A binder for this site on the dienelactone hydrolase family protein from Rummeliibacillus suwonensis has two kinds of chemistry to satisfy. The target's N-terminal strand and the loop after it offer backbone hydrogen bonds and aliphatic side chains, while a nearby helical surface mixes phenylalanines with charged and polar groups.

Target sequence: MKLVQSSNRCIILLHEIYGINEHIKFYANYFFKRGYDVFIPNLLGNEEPYRYNQEQEAYQHFIKEIGFERAYEQVLELIYQCYDKYEDIQIVGFSIGATIAWLCSTENKIAKIFGFYGSRIRQYITIEPRTATFLFYGKHEKAFNSEVLAKELNRKELVSVYIFDGTHGFADPYSTAYCEASTQEILTKYLVL

Starting minibinder, 63 residues: RKLKPTGETSNVPLTEEQKKEIEEILENSESVKEAVKKLIELFDRFSKETGKFYFPVGVEEED

Co-folded model of the target and the binder:
């Protein structure tokens, strides 16, 4: 999926395990209204996104059929297709998309990376970004201690990690986890375009 | 030069009147930038009138 307006700047927008749903379309619109061409690769290959009540099925599909390495290679190819067309390429990713964005952080062709609650970034902790990388976590992650992870990641050059009130998915307006206050703070203060 | 929409259509079914307004903007705009600005404003109006979220349409020049 792409939204083009002859901008000299683009955003590659990376979705969650559910695919390209209303959550992702909301952010695509947000960035498009701010003057960006927006590219939203379908990392699942599905025609229809998974519903939120299909979380386990969506997760198993991603892990077993796709995996982070293949998804990373798909995004890397898109980066190189965009490289000569845009003065500024940024990546914004959510959950698994934030982890994939993190894997791309060694590319010096990317101006900035923004990642929301990339829990699996802890499995790639040895990556040293070559691009300004901004990561946003909820304080109340169930699978890991986000404050401990943030402290470790913040030791890295070019990495800035921020903790907000909320749980996994707090930036998704269509989720019961949505925290408007935290999301608006990020969009207005930290995700400066 | 002619302007054409890019990507998928709106996630909300468009009425014939809404489709006509989109077509008029694409036909009458002198540039991609002008068309995009008008379409963003048009889709914001659609959202206010209906209470639904309308996914925007990208614009490019035809060959």
């Amino acid at each position: 999926m792409k939204l083009v307006q002859s901008s000299n700047r683009c955003i590659i927008l990376l979705h969650e395990i559910y695919g390209i749903n209303e959550h992702i379309k909301f952010y695509a619109n947000y960035f498009f209204k701010r003057g960006y061409d927006v590219f939203i690769p379908n990392l699942l290959g599905n025609e229809e996104p998974y519903r939120y009540n299909q979380e386990q099925e969506a997760y198993q599909h991603f892990i077993k059929e796709i995996g982070f390495e293949r998804a990373y290679e798909q995004v890397l190819e898109l980066i190189y297709q965009c490289y000569d067309k845009y003065e500024d390429i940024q990546i914004v990713g959510f959950s698994i998309g934030a982890t994939i964005a993190w894997l791309c952080s060694t590319e010096n062709k990317i101006a900035k990376i923004f990642g929301f609650y990339g829990s699996r970034i802890r499995q790639y902790i040895t990556i040293e970004p070559r691009t300004a990388t901004f990561l946003f976590y909820g304080k109340h992650e169930k699978a890991f201690n986000s404050e401990v992870l943030a402290k470790e990641l913040n030791r890295k050059e070019l990495v800035s990690v921020y903790i907000f009130d909320g749980t996994h998915g707090f930036a998704d307006p269509y989720s019961t986890a949505y925290c408007e206050a935290s999301t608006q703070e990020i969009l207005t203060k930290y995700l400066v375009l | 030069r002619k302007l054409k929409p890019t990507g998928e259509t709106s996630n909300v079914p468009l009425t014939e009147e809404q489709k006509k307004e989109i077509e008029e903007i694409l036909e009458n705009s002198e540039s991609v930038k002008e068309a995009v600005k008008k379409l963003i404003e048009l889709f914001d109006r659609f959202s206010k009138e209906t209470g639904k979220f309308y996914f925007p349409v990208g614009v490019e020049e035809e060959d």

Every structure and every effect on binding here is computed, not measured. Each round makes one or more swaps in the template, the best binder so far.

## Round 1: E8→L/D44→Y/P56→Y

I'd call E8→L/D44→Y/P56→Y a predicted loser for binding the target. In the template, binder E8 and D44 form salt bridges with target K25 and K33, and P56 rests against target N29 and F32. The variant cannot be placed reliably, so its contacts are unknown. Removing both acids may contribute, but so may the bulkier loop residue.

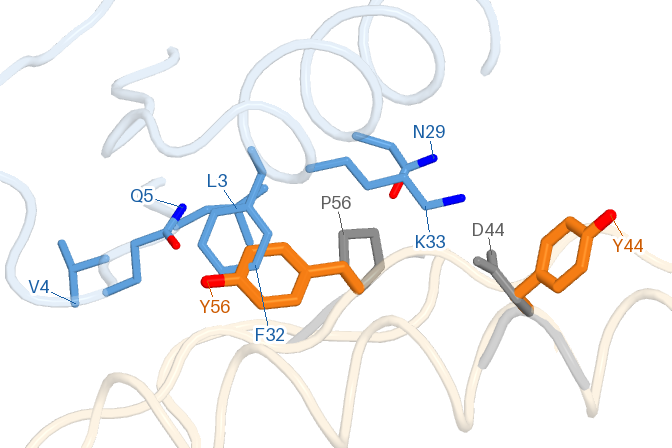
P56→Y/D44→Y overlaid on the template pose near target N29, F32 and K33, with old side chains gray, new ones orange and target residues blue. Throughout, dashed lines are the polar contacts of just the one model drawn; some don't hold up in repeat predictions, and the text doesn't count them.

## Round 2: T6→Q/G7→V/V36→T

T6→Q/G7→V/V36→T seems to diminish predicted affinity. Beforehand, binder T6 lies against target V4, G7 grazes target K2, and V36 meets target Q5 and F32. No dependable pose emerges afterward. Threonine replaces one of valine's methyls with a hydroxyl, perhaps a poor neighbor for phenylalanine.

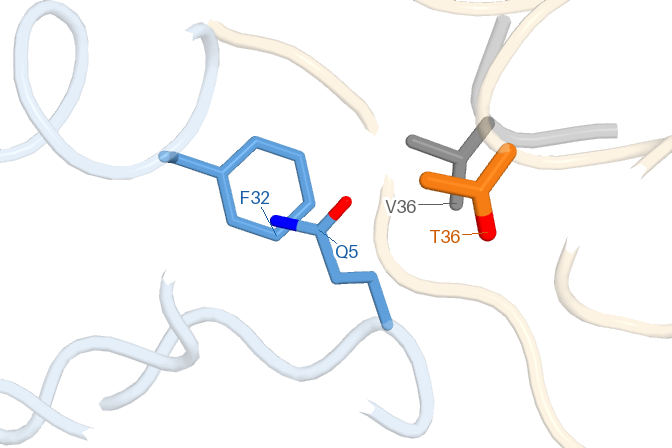
V36→T beside target Q5 and F32.

## Round 3: E8→V/F55→E/P56→E

Next to the template, the E8→V/F55→E/P56→E variant is predicted to bind worse. The binder's loop residue F55 sits among target M1, L3, K25 and A28, largely nonpolar surroundings where a carboxylate could be costly to bury. With three swaps and an uncertain pose, that remains an inference.

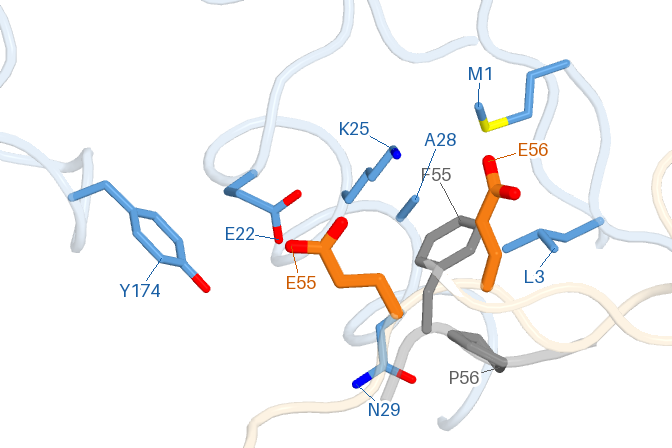
F55→E/P56→E overlaid on the template pose near target M1, L3, K25 and N29.

## Round 4: E60→R

Bottom line on E60→R: poorer predicted binding. Binder E60, on the second strand, only brushes target V4, and the variant has no clear placement. The charge reversal may matter, but the contacts do not explain the loss.

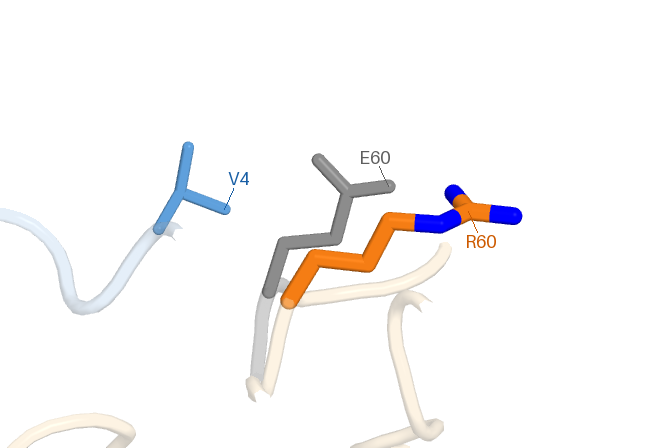
E60→R overlaid on the template pose beside target V4.

## Round 5: E8→R/F53→N/V59→F

The binder receives E8→R/F53→N/V59→F, and the computed outcome is a decline. Arginine cannot keep the salt bridge to target K25, and asparagine removes a ring that lies against target K25, F26 and N29. Binder V59 pairs backbone to backbone with target V4, and the new pose is too doubtful to show whether that bond survives.

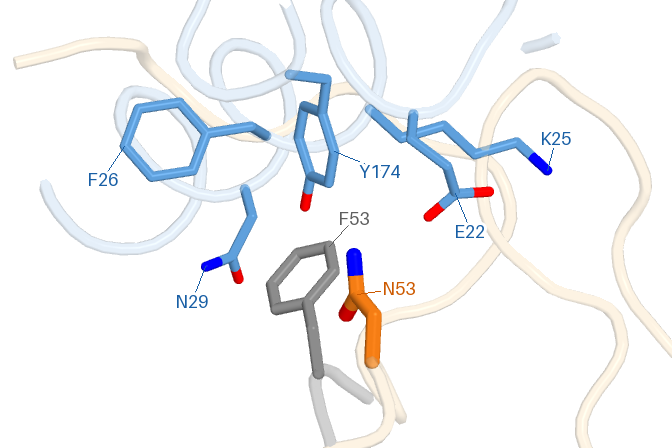
F53→N overlaid on the template pose near target K25, F26 and N29.

## Round 6: T6→Y

I'd call T6→Y a loser for modelled binding. The small threonine on the binder's first strand fits against target V4. Tyrosine may be too large there, though no trustworthy pose confirms a clash.

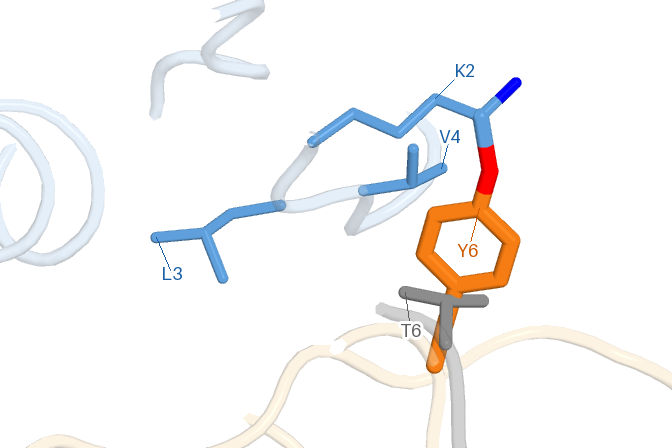
T6→Y beside target K2, L3 and V4.

## Round 7: I40→D/G58→L/E60→M

I40→D/G58→L/E60→M appears to lower computed affinity. Binder I40, on the second helix, leans on target K33, while G58 skims target L3, V4 and F32. Aspartate offers less nonpolar surface and leucine needs more room than glycine, but the variant's placement is unresolved.

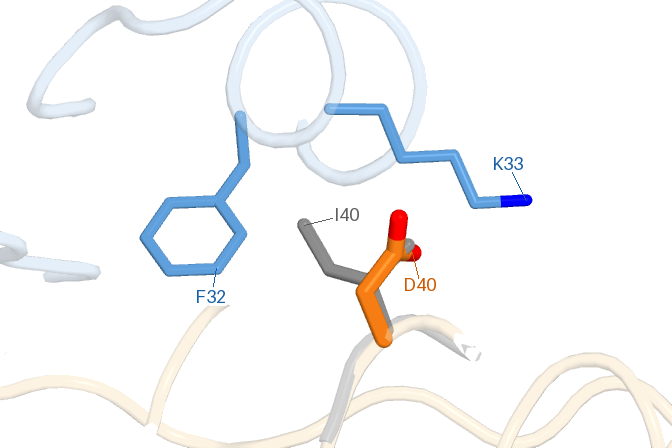
I40→D overlaid on the template pose near target F32 and K33.

## Round 8: E8→R/F53→T/G58→R

Compared with the template, E8→R/F53→T/G58→R is expected to bind worse. A positive charge replaces the acid paired with target K25, the ring at binder position 53 goes, and a long side chain replaces glycine. Repulsion or crowding is plausible, with no reliable pose to distinguish them.

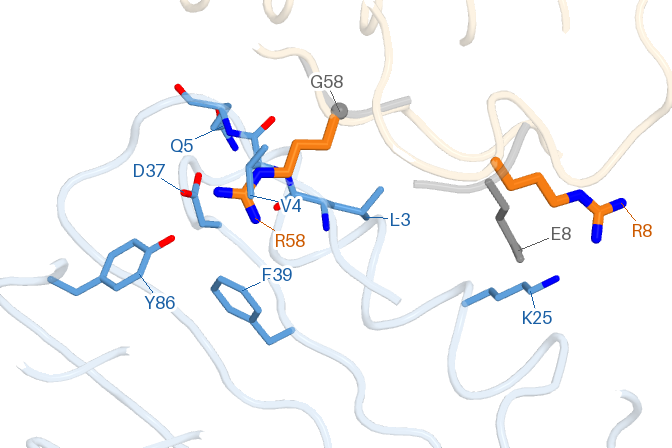
E8→R/G58→R overlaid on the template pose near target L3, V4, K25 and D37.

## Round 9: V32→A/I40→E/F55→I

The bottom line on V32→A/I40→E/F55→I is weaker predicted binding. Binder V32 touches target Q5 and S6, I40 meets target K33, and F55 reaches target M1 and L3. All three swaps reduce nonpolar surface, which may loosen the fit, although the new contacts cannot be read.

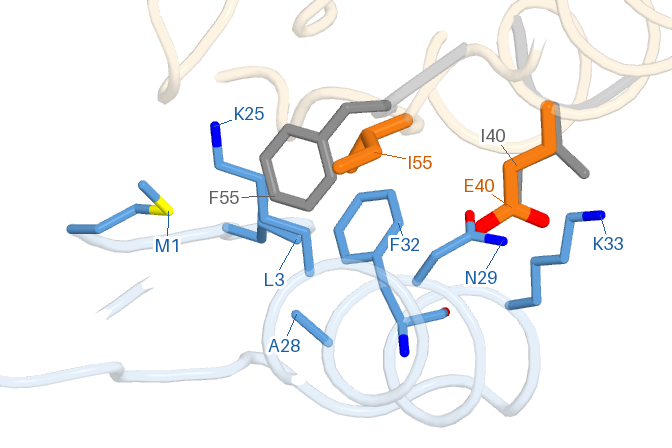
I40→E/F55→I overlaid on the template pose near target M1, L3, K25 and K33.

## Round 10: T6→L/F53→L/G58→I

With T6→L/F53→L/G58→I, the modelled outcome for binding is a decline. Aliphatic side chains replace the threonine beside target V4, the ring beside target F26 and the glycine near target L3. No convincing pose results, so greasy side chains alone are apparently not enough.

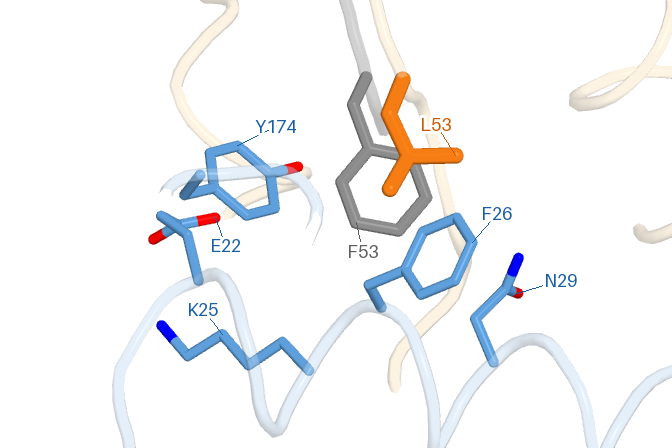
F53→L beside target K25, F26 and N29.

## Round 11: V32→S/D44→W/P56→R

I'd call V32→S/D44→W/P56→R a predicted loser. It shrinks the side chain facing target Q5 and S6, removes the acid paired with target K33, and adds positive charge near that lysine. Any of these could hurt, and the binder's position is left uncertain.

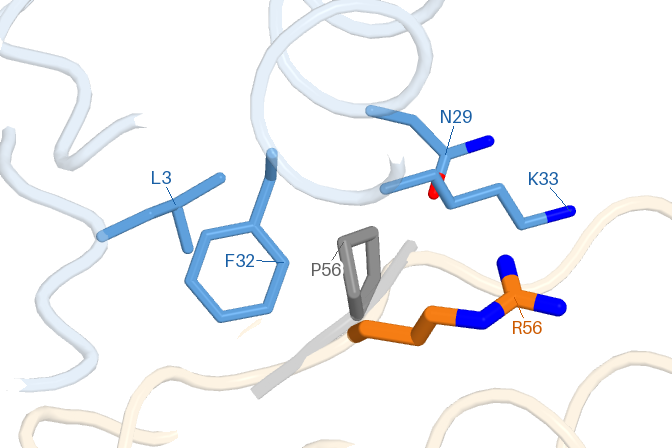
P56→R overlaid on the template pose near target N29, F32 and K33.

## Round 12: V32→Y

V32→Y seems to reduce modelled affinity. Valine on the binder's second helix nestles against target Q5 and S6, whereas the tyrosine variant finds no settled pose. This spot may suit a compact side chain better than a large ring.

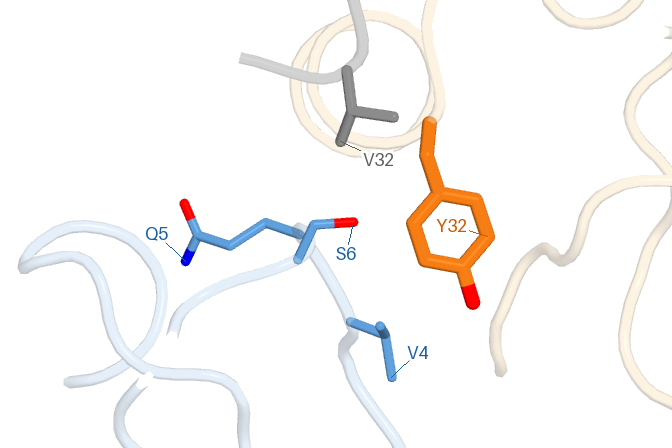
V32→Y beside target V4, Q5 and S6.

## Round 13: V59→Y

Next to the template, still the starting design, V59→Y is computed to bind worse. Binder V59 hydrogen bonds to target V4 through its backbone, which tyrosine could also do. The variant's pose is indeterminate, and the contacts leave the decline unexplained.

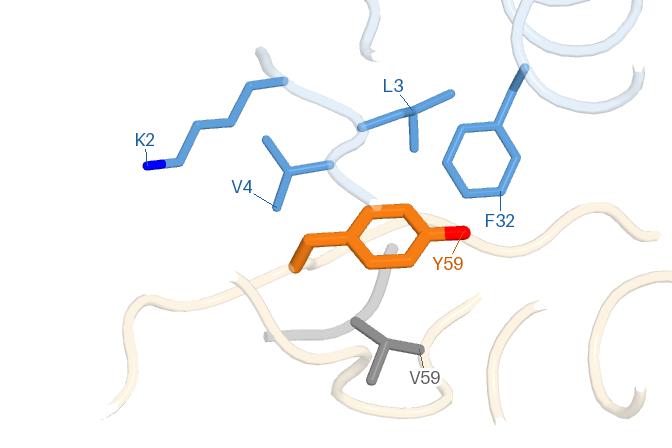
V59→Y overlaid on the template pose near target K2, L3, V4 and F32.

## Round 14: F53→E

Bottom line on F53→E: greatly improved predicted binding. The phenylalanine lies against target K25, F26 and N29, whereas the glutamate rests on target Y174 and hydrogen bonds to it. A carboxylate is a good acceptor for a tyrosine hydroxyl.

The interface also rearranges. Binder F55 takes over the vacated patch, and P56 loses touch with target N29. Binder T6 gains contact with target K2 and hydrogen bonds to the backbone of target K2 and V4. The benefit probably reflects this shift as well as the bond to the tyrosine. This variant becomes the template.

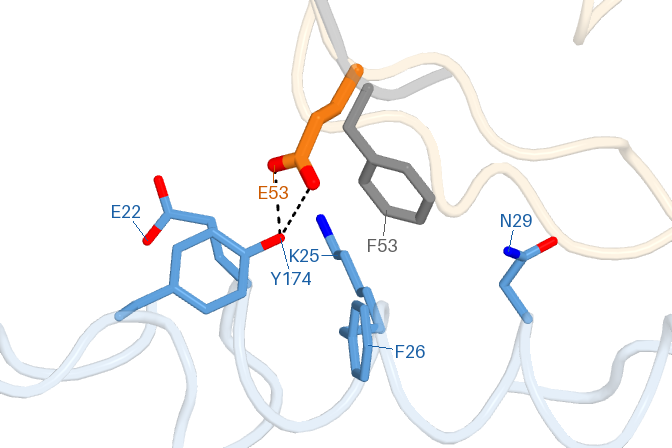
F53→E beside target K25, F26, N29 and Y174.

## Round 15: D44→N/E53→D/F55→I

The binder takes D44→N/E53→D/F55→I, and predicted binding declines sharply. Asparagine lacks the charge for a salt bridge with target K33, aspartate has less reach toward target Y174, and isoleucine offers no ring to target K25, F26 and N29. No credible pose remains, and the three effects cannot be separated.

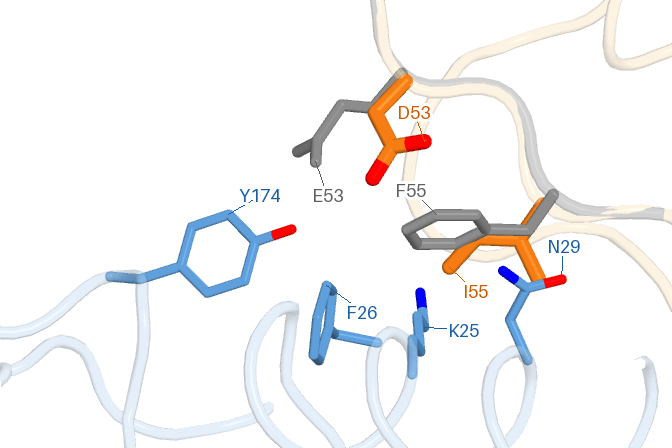
E53→D/F55→I overlaid on the template pose near target K25, F26, N29 and Y174.

## Round 16: T9→P/S31→T/F46→W

I'd call T9→P/S31→T/F46→W a predicted winner for binding the target. Binder T9 touches target M1, L3 and K25, of which proline keeps only L3. Binder positions 31 and 46 make no consistent target contact before or after, and I40 loses its contact with target K33.

The contacts therefore do not explain the gain. Proline might stiffen the loop, or tryptophan might steady the fold, but neither is tested alone. All three swaps join F53→E in the template.

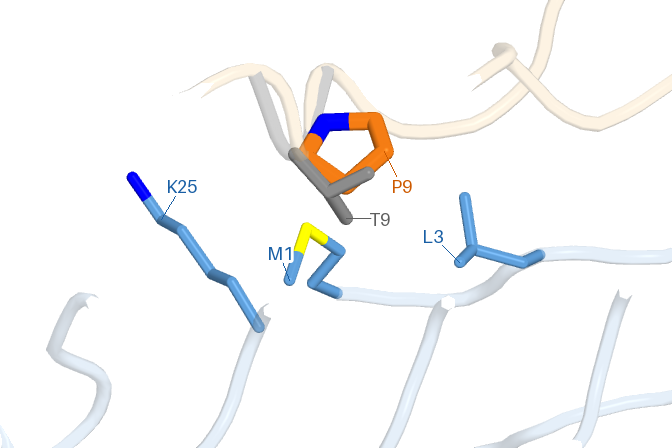
T9→P beside target M1, L3 and K25.

## Round 17: V36→A/D44→E/E60→D

V36→A/D44→E/E60→D seems to diminish predicted affinity severely. Alanine keeps contact with target Q5 but loses F32. Binder E44 only grazes target K33, where D44 makes a salt bridge. Binder E60 bridges to target K2 and lies against V4, while the shorter D60 scarcely reaches either.

Packing against target L3 and Y174 also suffers. New contacts, including a salt bridge from binder E8 to target K25 and a hydrogen bond from binder N11 to target E22, do not compensate. Conserving charge evidently does not guarantee conserving a salt bridge.

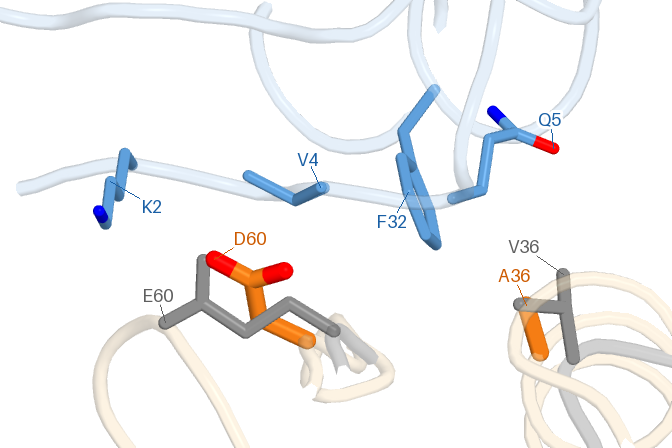
V36→A/E60→D beside target K2, V4, Q5 and F32.

## What this target wants

The best design carries T9→P/S31→T/F46→W/F53→E and is predicted to bind far better than the start, with a confidently modelled interface.

Final sequence: RKLKPTGEPSNVPLTEEQKKEIEEILENSETVKEAVKKLIELFDRWSKETGKEYFPVGVEEED

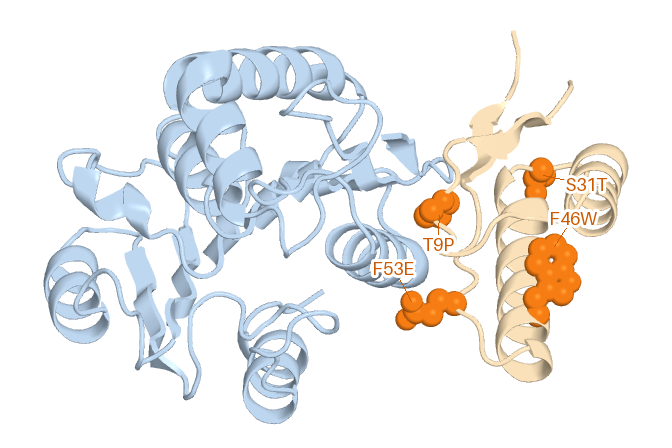
The final complex, target pale blue and binder pale orange, with side chains that differ from the start as orange spheres.

The predictions favor a binder that hydrogen bonds to the backbone of target K2 and V4, here through T6, G7 and V59. They favor compact valines at binder positions 32 and 36 against target Q5, S6 and F32, and an aromatic ring at 55 against target K25, F26 and N29. Binder P9 adds contact with target L3, and P56 with target F32 and K33. Acids complete the interface: D44 for target K33, E60 for target K2 and, most clearly, E53 for target Y174.

Single swaps, all made on the starting design, argue against tyrosine at binder positions 6, 32 and 59 and arginine at 60. Combined swaps suggest more tentatively that a design should avoid enlarging G58, trimming V36, replacing F55 or changing the length of the interface acids.